User: A glutamate in a loop of the target lies against the CDR-H1 of an antibody Fv. The target is UPF0235 protein H8F25_00490 from Synechococcaceae, possibly just one domain of it.

Target sequence: MTGHRHRSPSRHNATAAEHQEEGAKALAVWIQPRASRDAVVGEREGMVAIRLQAPPVDGAANAALLRFLARRLGCPTTAVQLLRGERSRCKWVAVEGVPAAELKRRLLALGDT

Starting design: VH: QVQLQQPGAELVKPGASVKLSCKASGYTFTDYAMNWVKQRPGQGLEWIGNIFPAVGKVNYNERFKSKATLTVDTSSSTAYMQLSSLTSDDSAVYYCARLGSAVGGLAYWGQGTLVTVSA VL: EIVMTQAAPSVPVTPGESVSISCRSSKSLVHSDGISFLYWFLQRPGQSPQLLIYRASERLSGVPDRFSGSGSGTAFTLRISRVEAEDVGVYYCLQDLEAPMTFGAGTKLELK

Predicted complex (target, then binder):
């Protein structure tokens, strides 16, 4: 095991204010596409790791993510927003009226593993 | 208490554009998308789209993508919808509306703006 | 897109009677958790739509108990017991399961 810790590869593309806003409002998730089933698989470096059956094409994985979150949280899909990372496996999501910390807590409590 | 304030009426000429406003109060504006709904006289309700103010993310009903442009001004807690290339089919009441926090659905509505497109 | 059908365009009623208004969806409105994302609104003449029932069967706070919703999946009913004059207007169902949100065409409740 190397001593190097994983860092966000895109941190140089964002300001401190943008990171603060994302942390206060949006939850970072890490997407593993083409899985055998949709599942929350745990936490990885502060992100919620999620497996999706959908293929790794931008539109399919994004739509699958929003539906999965809506189903797991018992909210309509229209309440779930993909705020950032449309073309990335690291995505930022929000649920209307739900703080990011509470969203994270609910997803990890409902985890499949 | 959540309030959504809209002007009552707009009279506009065919081919022009109009920008409708919806001023929100009583909640944290950036926590909820603002939805827009069209109702032509004697007809039902159509969802146009919504905008999430925190980053300006817009979701359009495909039928309105070429007609409506949704924007926000977070400093004034105001959402806007611009309607372009107006025709008589655009004569309608336009509502802004927000989801209910615990209940979902469109729980909060503005009073609507009547847009009349007349030569 | 999910099509919402309200088969009756209008229902005449005598004050004090009970009535039912139907709504059907082209697709199940249930996620795996059993919640149906179906909503009922009343639009009185000259007013904005008013939410009455959320998640198929839950009354919004302040809505009289003579309004009740039932159904699940693809078939839903709004029941109004002992109809009053203030209940006159158009009743819409809405699905909020997925975008685009879609409404039924409406059912007008008219006094005889």
């Amino acid at each position: 095991m190397t001593g190097h810790r994983h860092r966000s590869p895109s941190r140089h593309n964002a300001t401190a204010a943008e990171h603060q806003e994302e942390g206060a409002k949006a939850l970072a998730v890490w997407i593993q596409p083409r899985a055998s089933r949709d599942a929350v698989v745990g936490e990885r470096e502060g992100m919620v790791a999620i497996r999706l059956q959908a293929p790794p094409v931008d539109g399919a994985a994004n739509a699958a993510l929003l539906r999965f979150l809506a189903r797991r949280l018992g909210c309509p899909t229209t309440a779930v927003q993909l705020l950032r990372g449309e073309r990335s496996r690291c995505k930022w999501v929000a649920v209307e009226g739900v703080p990011a910390a509470e969203l994270k807590r609910r997803l990890l409590a409902l985890g499949d593993t | 208490q959540v309030q959504l304030q809209q002007p009552g009426a707009e009279l506009v000429k065919p081919g022009a554009s109009v920008k409708l406003s919806c001023k929100a109060s009583g909640y944290t504006f950036t926590d909820y998308a603002m939805n827009w709904v069209k109702q032509r006289p004697g007809q039902g309700l159509e969802w146009i789209g919504n905008i999430f103010p925190a980053v300006g993310k817009v979701n359009y009903n495909e039928r309105f993508k070429s007609k409506a442009t949704l924007t926000v001004d977070t400093s004034s807690s105001t959402a806007y919808m611009q309607l372009s290339s107006l025709t008589s089919d655009d004569s309608a009441v336009y509502y802004c509306a927000r989801l209910g926090s615990a209940v979902g659905g469109l729980a909060y509505w503005g009073q609507g703006t009547l847009v009349t497109v007349s030569a | 897109e999910i099509v919402m059908t309200q088969a009756a365009p209008s229902v005449p009623v005598t004050p004090g009677e009970s009535v039912s208004i139907s709504c059907r969806s082209s697709k199940s409105l249930v996620h795996s958790d059993g919640i149906s994302f179906l909503y009922w609104f009343l639009q009185r003449p000259g007013q904005s739509p008013q939410l009455l029932i959320y998640r198929a069967s839950e009354r919004l706070s302040g809505v009289p108990d003579r309004f009740s919703g039932s159904g699940s999946g693809t078939a839903f009913t709004l029941r109004i017991s002992r109809v009053e004059a203030e209940d006159v207007g158009v009743y819409y169902c809405l699905q909020d399961l997925e975008a685009p949100m879609t409404f039924g065409a409406g059912t007008k409740l008219e006094l005889k």

How does the Fv sit on it?

Reply: Every structure and outcome here is a computational prediction, and none comes from an assay. Numbering is sequential along each chain. Binder residues carry VH or VL, and the rest are the target's.

That glutamate is Glu96. It hydrogen-bonds to the backbone of VH Ala33, while VH Tyr32 rests on it and on Gly97. CDR-H2 covers the strand from Gln81 to Leu83, and VH Leu99 touches Ala79. The light chain meets Ala70, Arg71 and the stretch from Cys75 to Thr78. Each trial is compared with the template, the best design so far.

User: Does VH D31Y improve or worsen predicted binding?

Reply: It worsens it greatly. VH Asp31, in CDR-H1, forms a salt bridge with Lys25 and a backbone hydrogen bond with Gly97. With tyrosine there, the Fv cannot be placed with confidence. Losing the charge pair may contribute, but there are no reliable new contacts to check that against.

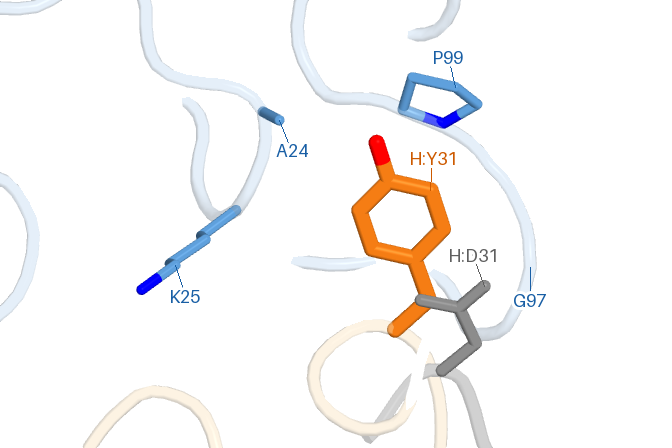
VH D31Y near Lys25, Gly97 and Pro99, with the old side chain gray, the new one orange and target residues blue. Each close-up shows one of several predicted models, with close polar atoms joined by dashes; the description keeps to bonds found in a majority of the models.

User: Does VH A102P strengthen or weaken the modelled complex?

Reply: It strengthens it, and this variant becomes the template. Neither alanine nor proline at this CDR-H3 position touches the target consistently. The only new interaction brings VL Lys27 near the like-charged Arg67, so the contacts don't explain the gain. Proline might stiffen the loop in a useful shape.

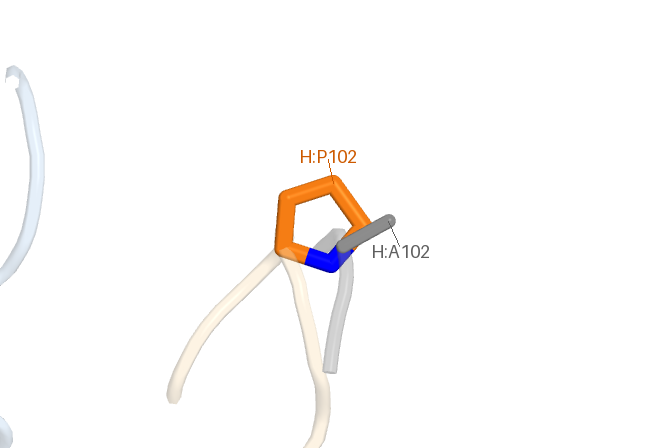
VH A102P, with no target residue close enough to be drawn.

User: Will the target be bound less tightly after VH A54V?

Reply: No, more tightly by prediction, so the valine joins the proline in the template. VH Ala54, in CDR-H2, touches Lys25. Valine keeps that contact and reaches Glu22 as well, and VL Lys27 no longer sits near Arg67. The branched side chain probably fills more space against the hydrocarbon parts of these helix residues.

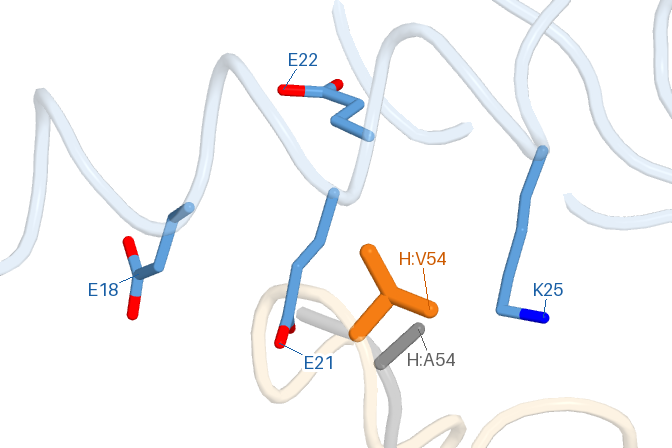
VH A54V beside Glu22 and Lys25.

User: Is VH L99R better, worse or a tie?

Reply: Worse, in the prediction. VH Leu99, in CDR-H3, rests on Ala79. Arginine keeps that contact, reaches Pro76, hydrogen-bonds to Thr78 and forms a salt bridge with Glu96. However, VH Val55 leaves Glu22, and the hydrogen bonds from VH Lys57 to Leu82 and from the VL Asp96 backbone to Thr78 disappear. Accommodating the long side chain seems to cost more than its new contacts return.

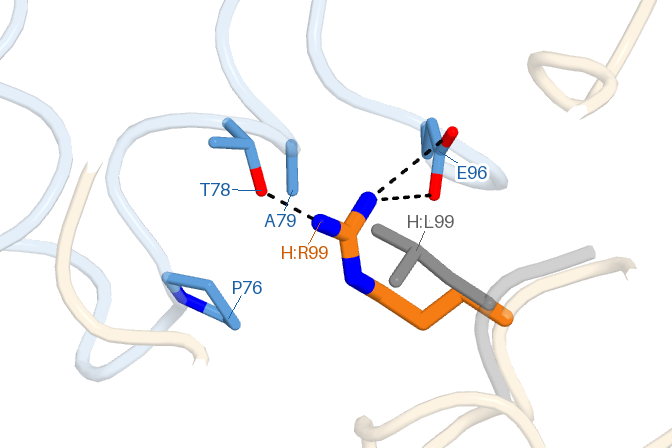
VH L99R among Pro76, Thr78, Ala79 and Glu96.

User: Can you tell me whether VH K57Y improves or worsens binding?

Reply: It is predicted to worsen it sharply. VH Lys57, in CDR-H2, hydrogen-bonds to the Leu82 backbone and lies against Leu83. Tyrosine does both and also packs against Leu82, so the contacts leave the drop unexplained. Lysine's charge or flexibility may matter at this strand.

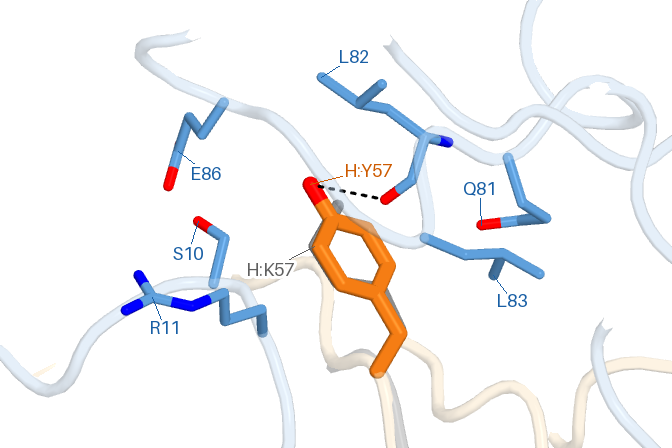
VH K57Y near Gln81, Leu82, Leu83 and Glu86.

User: Does VL F37W strengthen or weaken the complex?

Reply: Neither, as modelled, and the template keeps phenylalanine. VL Phe37, in CDR-L1, covers Cys75 and Pro76. Tryptophan extends that cover to Gly74, but VL Arg55 loses its hydrogen bond to the Gly74 backbone. The gain and loss may cancel.

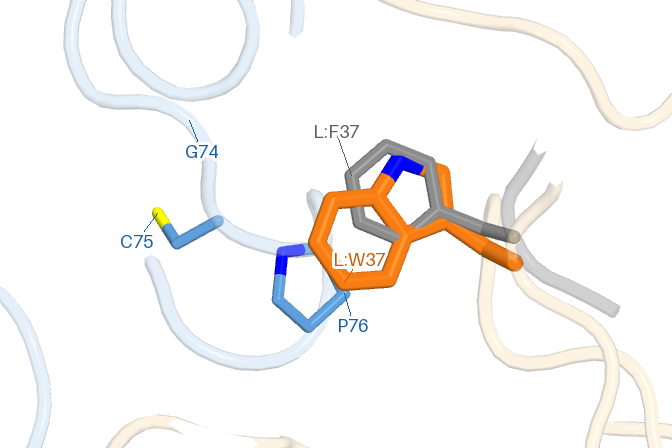
VL F37W against Gly74, Cys75 and Pro76.

User: With VH A33H, VH F52Q and VL S32D together, is the target held less tightly?

Reply: Yes, far less tightly in the prediction, with no dependable binding arrangement. In the template, the VH Ala33 backbone bonds to Glu96, VH Phe52 covers Gln81, Leu83 and Ala94, and VL Ser32 touches Arg71. Histidine adds bulk, glutamine removes a hydrophobic ring and aspartate adds charge, but this trial cannot separate their effects.

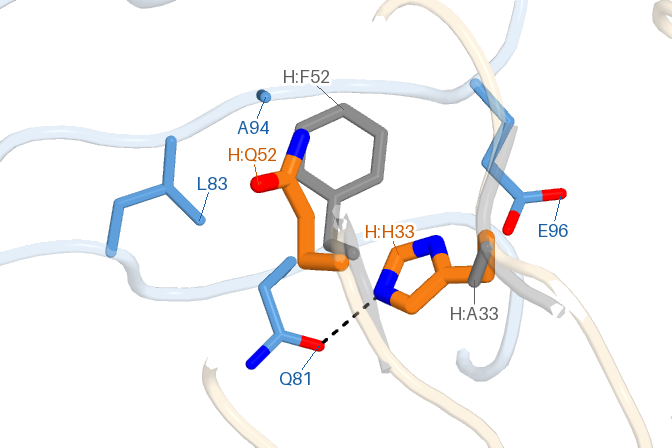
VH F52Q and VH A33H near Gln81, Leu83, Ala94 and Glu96.

User: How would you tag VH L99Y: better, worse or tie?

Reply: Worse, by a wide predicted margin. Leucine's contact with Ala79 gives way to a complex with no trustworthy pose. Taken with the arginine result, this suggests limited room here, especially for a rigid ring.

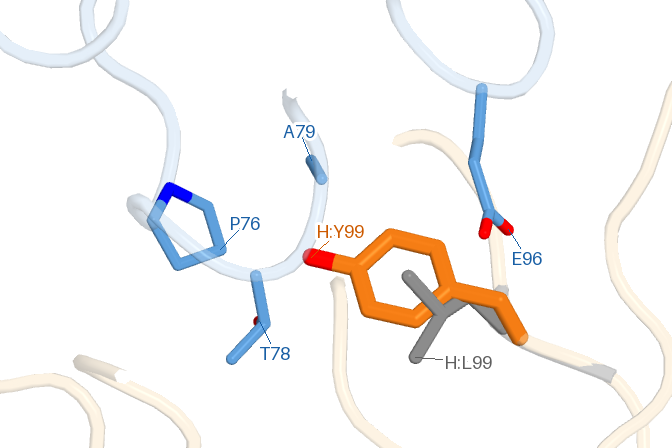
VH L99Y near Pro76, Thr78, Ala79 and Glu96.

User: Does VH F52I improve binding or worsen it?

Reply: It worsens predicted binding substantially. Isoleucine at this CDR-H2 position still touches Gln81 and Leu83 but loses Ala94, and the Fv shifts. VL Phe37 gains Gly74, while VH Asp31 loses its bond to Gly97, VH Val54 leaves Lys25 and VH Val55 leaves Glu22. Hydrophobicity alone appears insufficient: the broad ring probably seats the heavy chain by spanning both target strands.

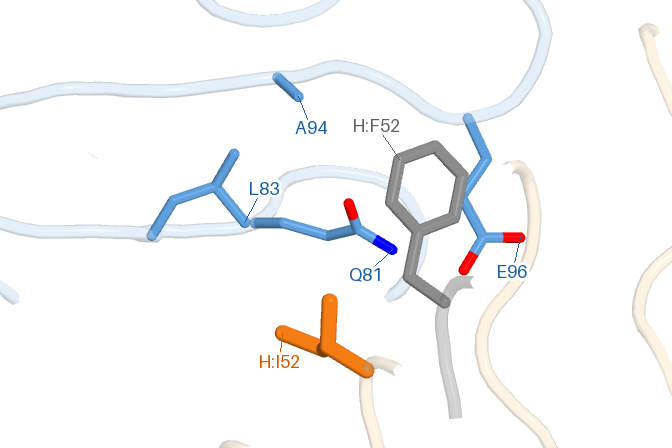
VH F52I beside Gln81, Leu83, Ala94 and Glu96.

User: Is the complex stronger or weaker with VH A33R?

Reply: It is computed to be much weaker. Alanine bonds to Glu96 through its backbone, whereas the arginine variant has no convincing placement. A positive charge near a glutamate looks attractive, but there may be space only for a small side chain. That would also fit the earlier variant containing histidine here.

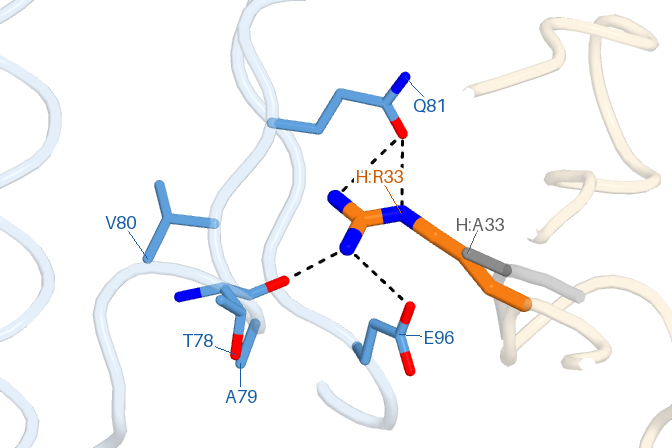
VH A33R near Thr78, Ala79, Gln81 and Glu96.

User: Will VH L99N loosen the hold on the target?

Reply: Yes, the predicted hold is looser. Asparagine gives up Ala79 and hydrogen-bonds to Glu96, while VL Asp96 trades its backbone bond to Thr78 for a side-chain one. Asparagine is close to leucine in size, so bulk is unlikely to be the whole story here. A nonpolar fit against Ala79 seems more useful than a polar link to Glu96.

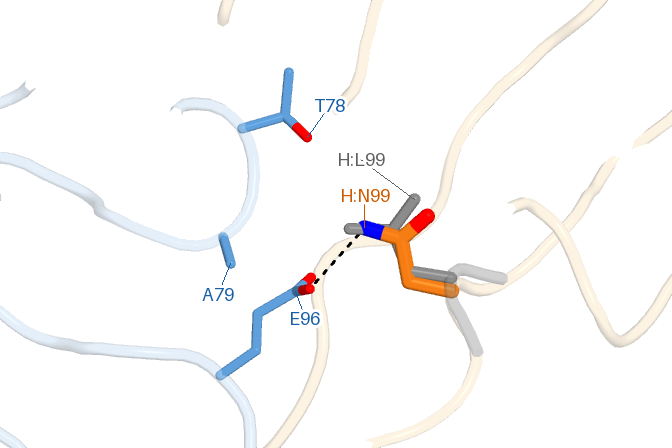
VH L99N beside Thr78, Ala79 and Glu96.

User: Better, worse or tie for the combination of VH L99I, VL S32W and VL M101N?

Reply: Far worse, as predicted. The isoleucine touches Glu96 instead of Ala79, and the tryptophan lies on Arg71 as serine does. In CDR-L3, methionine packs against Thr78, but asparagine only grazes it. VL Asp96 again switches its Thr78 bond from backbone to side chain, and VL Leu97 loses its backbone-to-backbone bond with Thr77. The grip on this short helix appears to slacken, though no single substitution can be blamed.

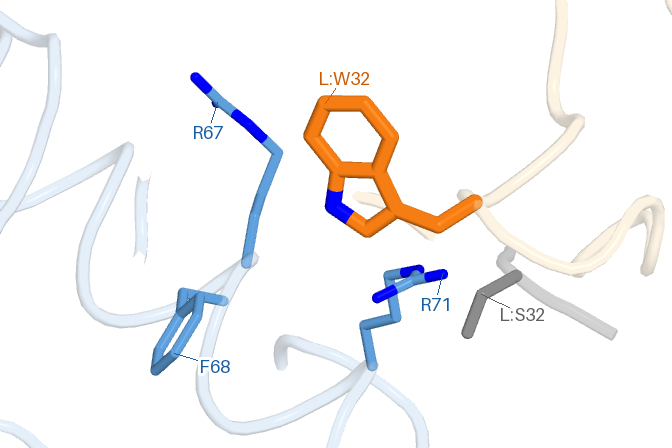
VL S32W near Arg67, Phe68 and Arg71.

User: Is binding improved or worsened by VH D31K?

Reply: Worsened, according to the prediction. The backbone bond to Gly97 survives, but the salt bridge is gone and a positive charge now sits near Lys25. As with the lone tyrosine substitution, this template seems to miss its aspartate.

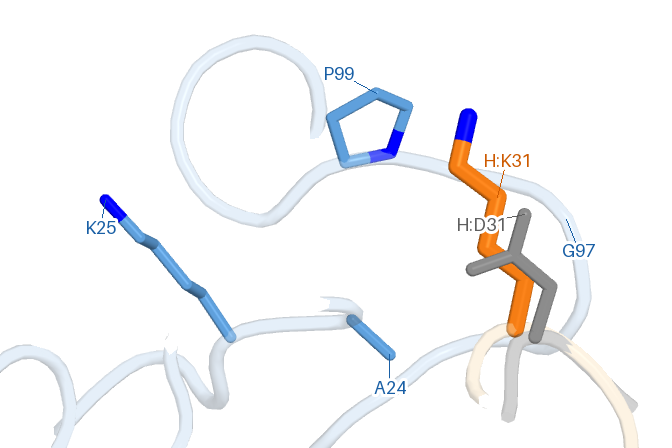
VH D31K near Lys25, Gly97 and Pro99.

User: Does VH N50S strengthen or weaken the complex?

Reply: It does neither in the model, so asparagine stays. VH Asn50, in CDR-H2, only brushes Thr78 and Gln81, and serine makes no lasting contact. Those light touches apparently contribute little.

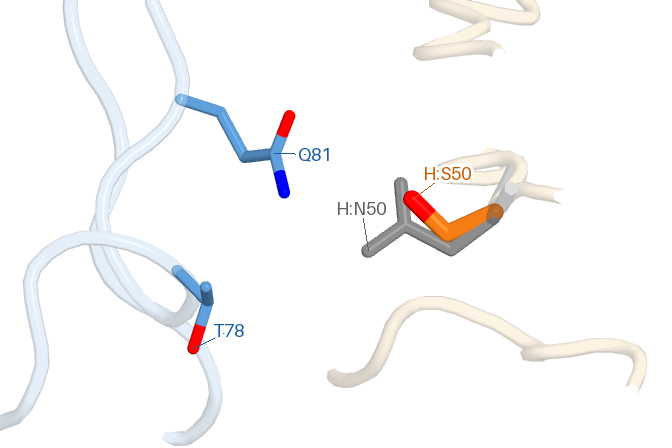
VH N50S near Thr78 and Gln81.

User: Will the target be bound less tightly after VH D31Y, VH Y32F and VH V55L together?

Reply: No, it is expected to be bound more tightly, and all three enter the template. VH Tyr31 gives up the Lys25 salt bridge, keeps the Gly97 backbone bond and packs against Pro99. VH Phe32 covers Glu96 and Gly97 as tyrosine does. VH Leu55 keeps Leu83 and exchanges Glu22 for Arg84, while VH Val54 moves from Glu22 to Leu83.

CDR-H2 thus gathers around the strand's leucine, a plausible hydrophobic gain, though the credit belongs to the set. Since VH D31Y alone is strongly unfavorable, its effect appears to depend on the accompanying substitutions.

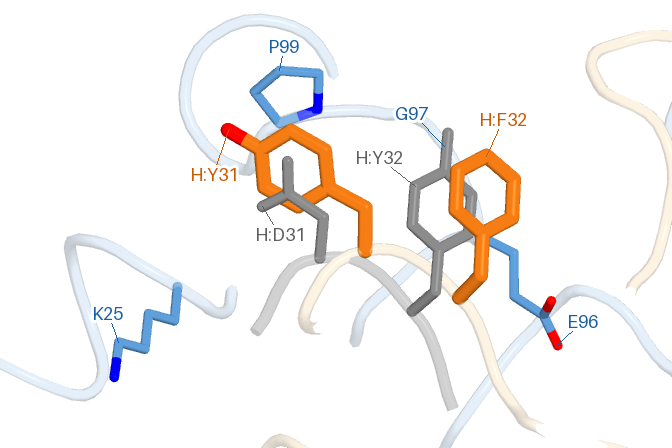
VH D31Y and VH Y32F near Lys25, Glu96, Gly97 and Pro99.

User: How would you tag VH L55V: better, worse or tie?

Reply: Worse, by prediction, so leucine stays. Restoring valine loses Leu83 and Arg84 and regains Glu22, while VH Tyr31 picks up Lys25. This isolates position 55: with both CDR-H1 substitutions present, leucine is preferred, probably because its extra length reaches the strand.

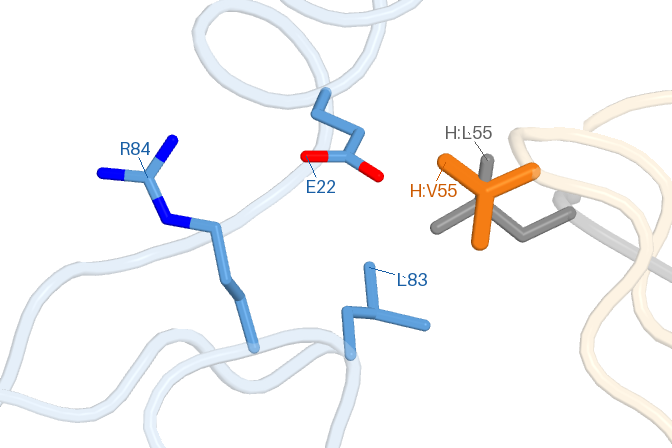
VH L55V among Glu22, Leu83 and Arg84.

User: Which design comes out best overall?

Reply: The one carrying D31Y, Y32F, A54V, V55L and A102P, all in VH. It is predicted to bind far better than the starting design, and its interface is modelled with confidence.

Final design: VH: QVQLQQPGAELVKPGASVKLSCKASGYTFTYFAMNWVKQRPGQGLEWIGNIFPVLGKVNYNERFKSKATLTVDTSSSTAYMQLSSLTSDDSAVYYCARLGSPVGGLAYWGQGTLVTVSA VL: EIVMTQAAPSVPVTPGESVSISCRSSKSLVHSDGISFLYWFLQRPGQSPQLLIYRASERLSGVPDRFSGSGSGTAFTLRISRVEAEDVGVYYCLQDLEAPMTFGAGTKLELK

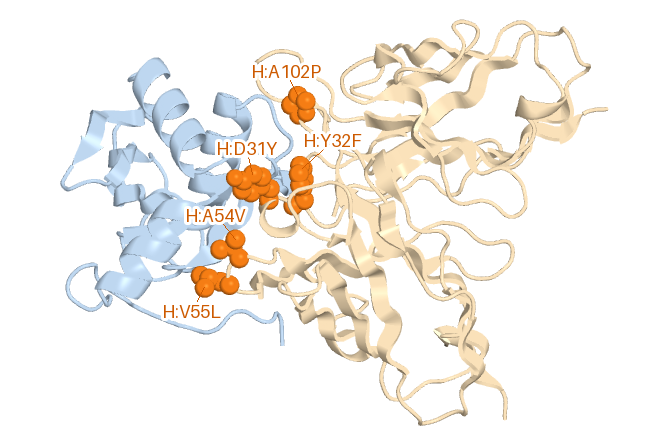
The whole final complex, with the target pale blue, the binder pale orange and side chains that differ from the start as orange spheres.

User: What does this target want from a binder?

Reply: The predictions favor hydrophobic cover around Leu83, with a phenylalanine ring at VH 52, valine at VH 54 and leucine at VH 55. Beside them, VH Lys57 bonds to the Leu82 backbone and VH Asn59 to Gln81. At Glu96 and Gly97, they favor backbone hydrogen bonds from CDR-H1 and a small residue at VH 33. Aspartate suits VH 31 in the earlier templates, and tyrosine is favored there only in the company of VH Phe32 and VH Leu55. CDR-H3 does best with leucine against Ala79 and proline at VH 102.

On the light chain, either aromatic tried at VL 37 covers Cys75 and Pro76. The best design also keeps VL His31 against Ala70 and Arg71, the backbone bonds from VL Asp96 and VL Leu97 to Thr78 and Thr77, and VL Met101 against Thr78.

The predictions argue against reaching for Glu96 with arginine or asparagine at VH 99 or arginine at VH 33. They also disfavor lysine at VH 31, isoleucine at VH 52 and tyrosine at VH 57 or VH 99. An added contact is a poor guide on this target unless the surrounding fit is preserved.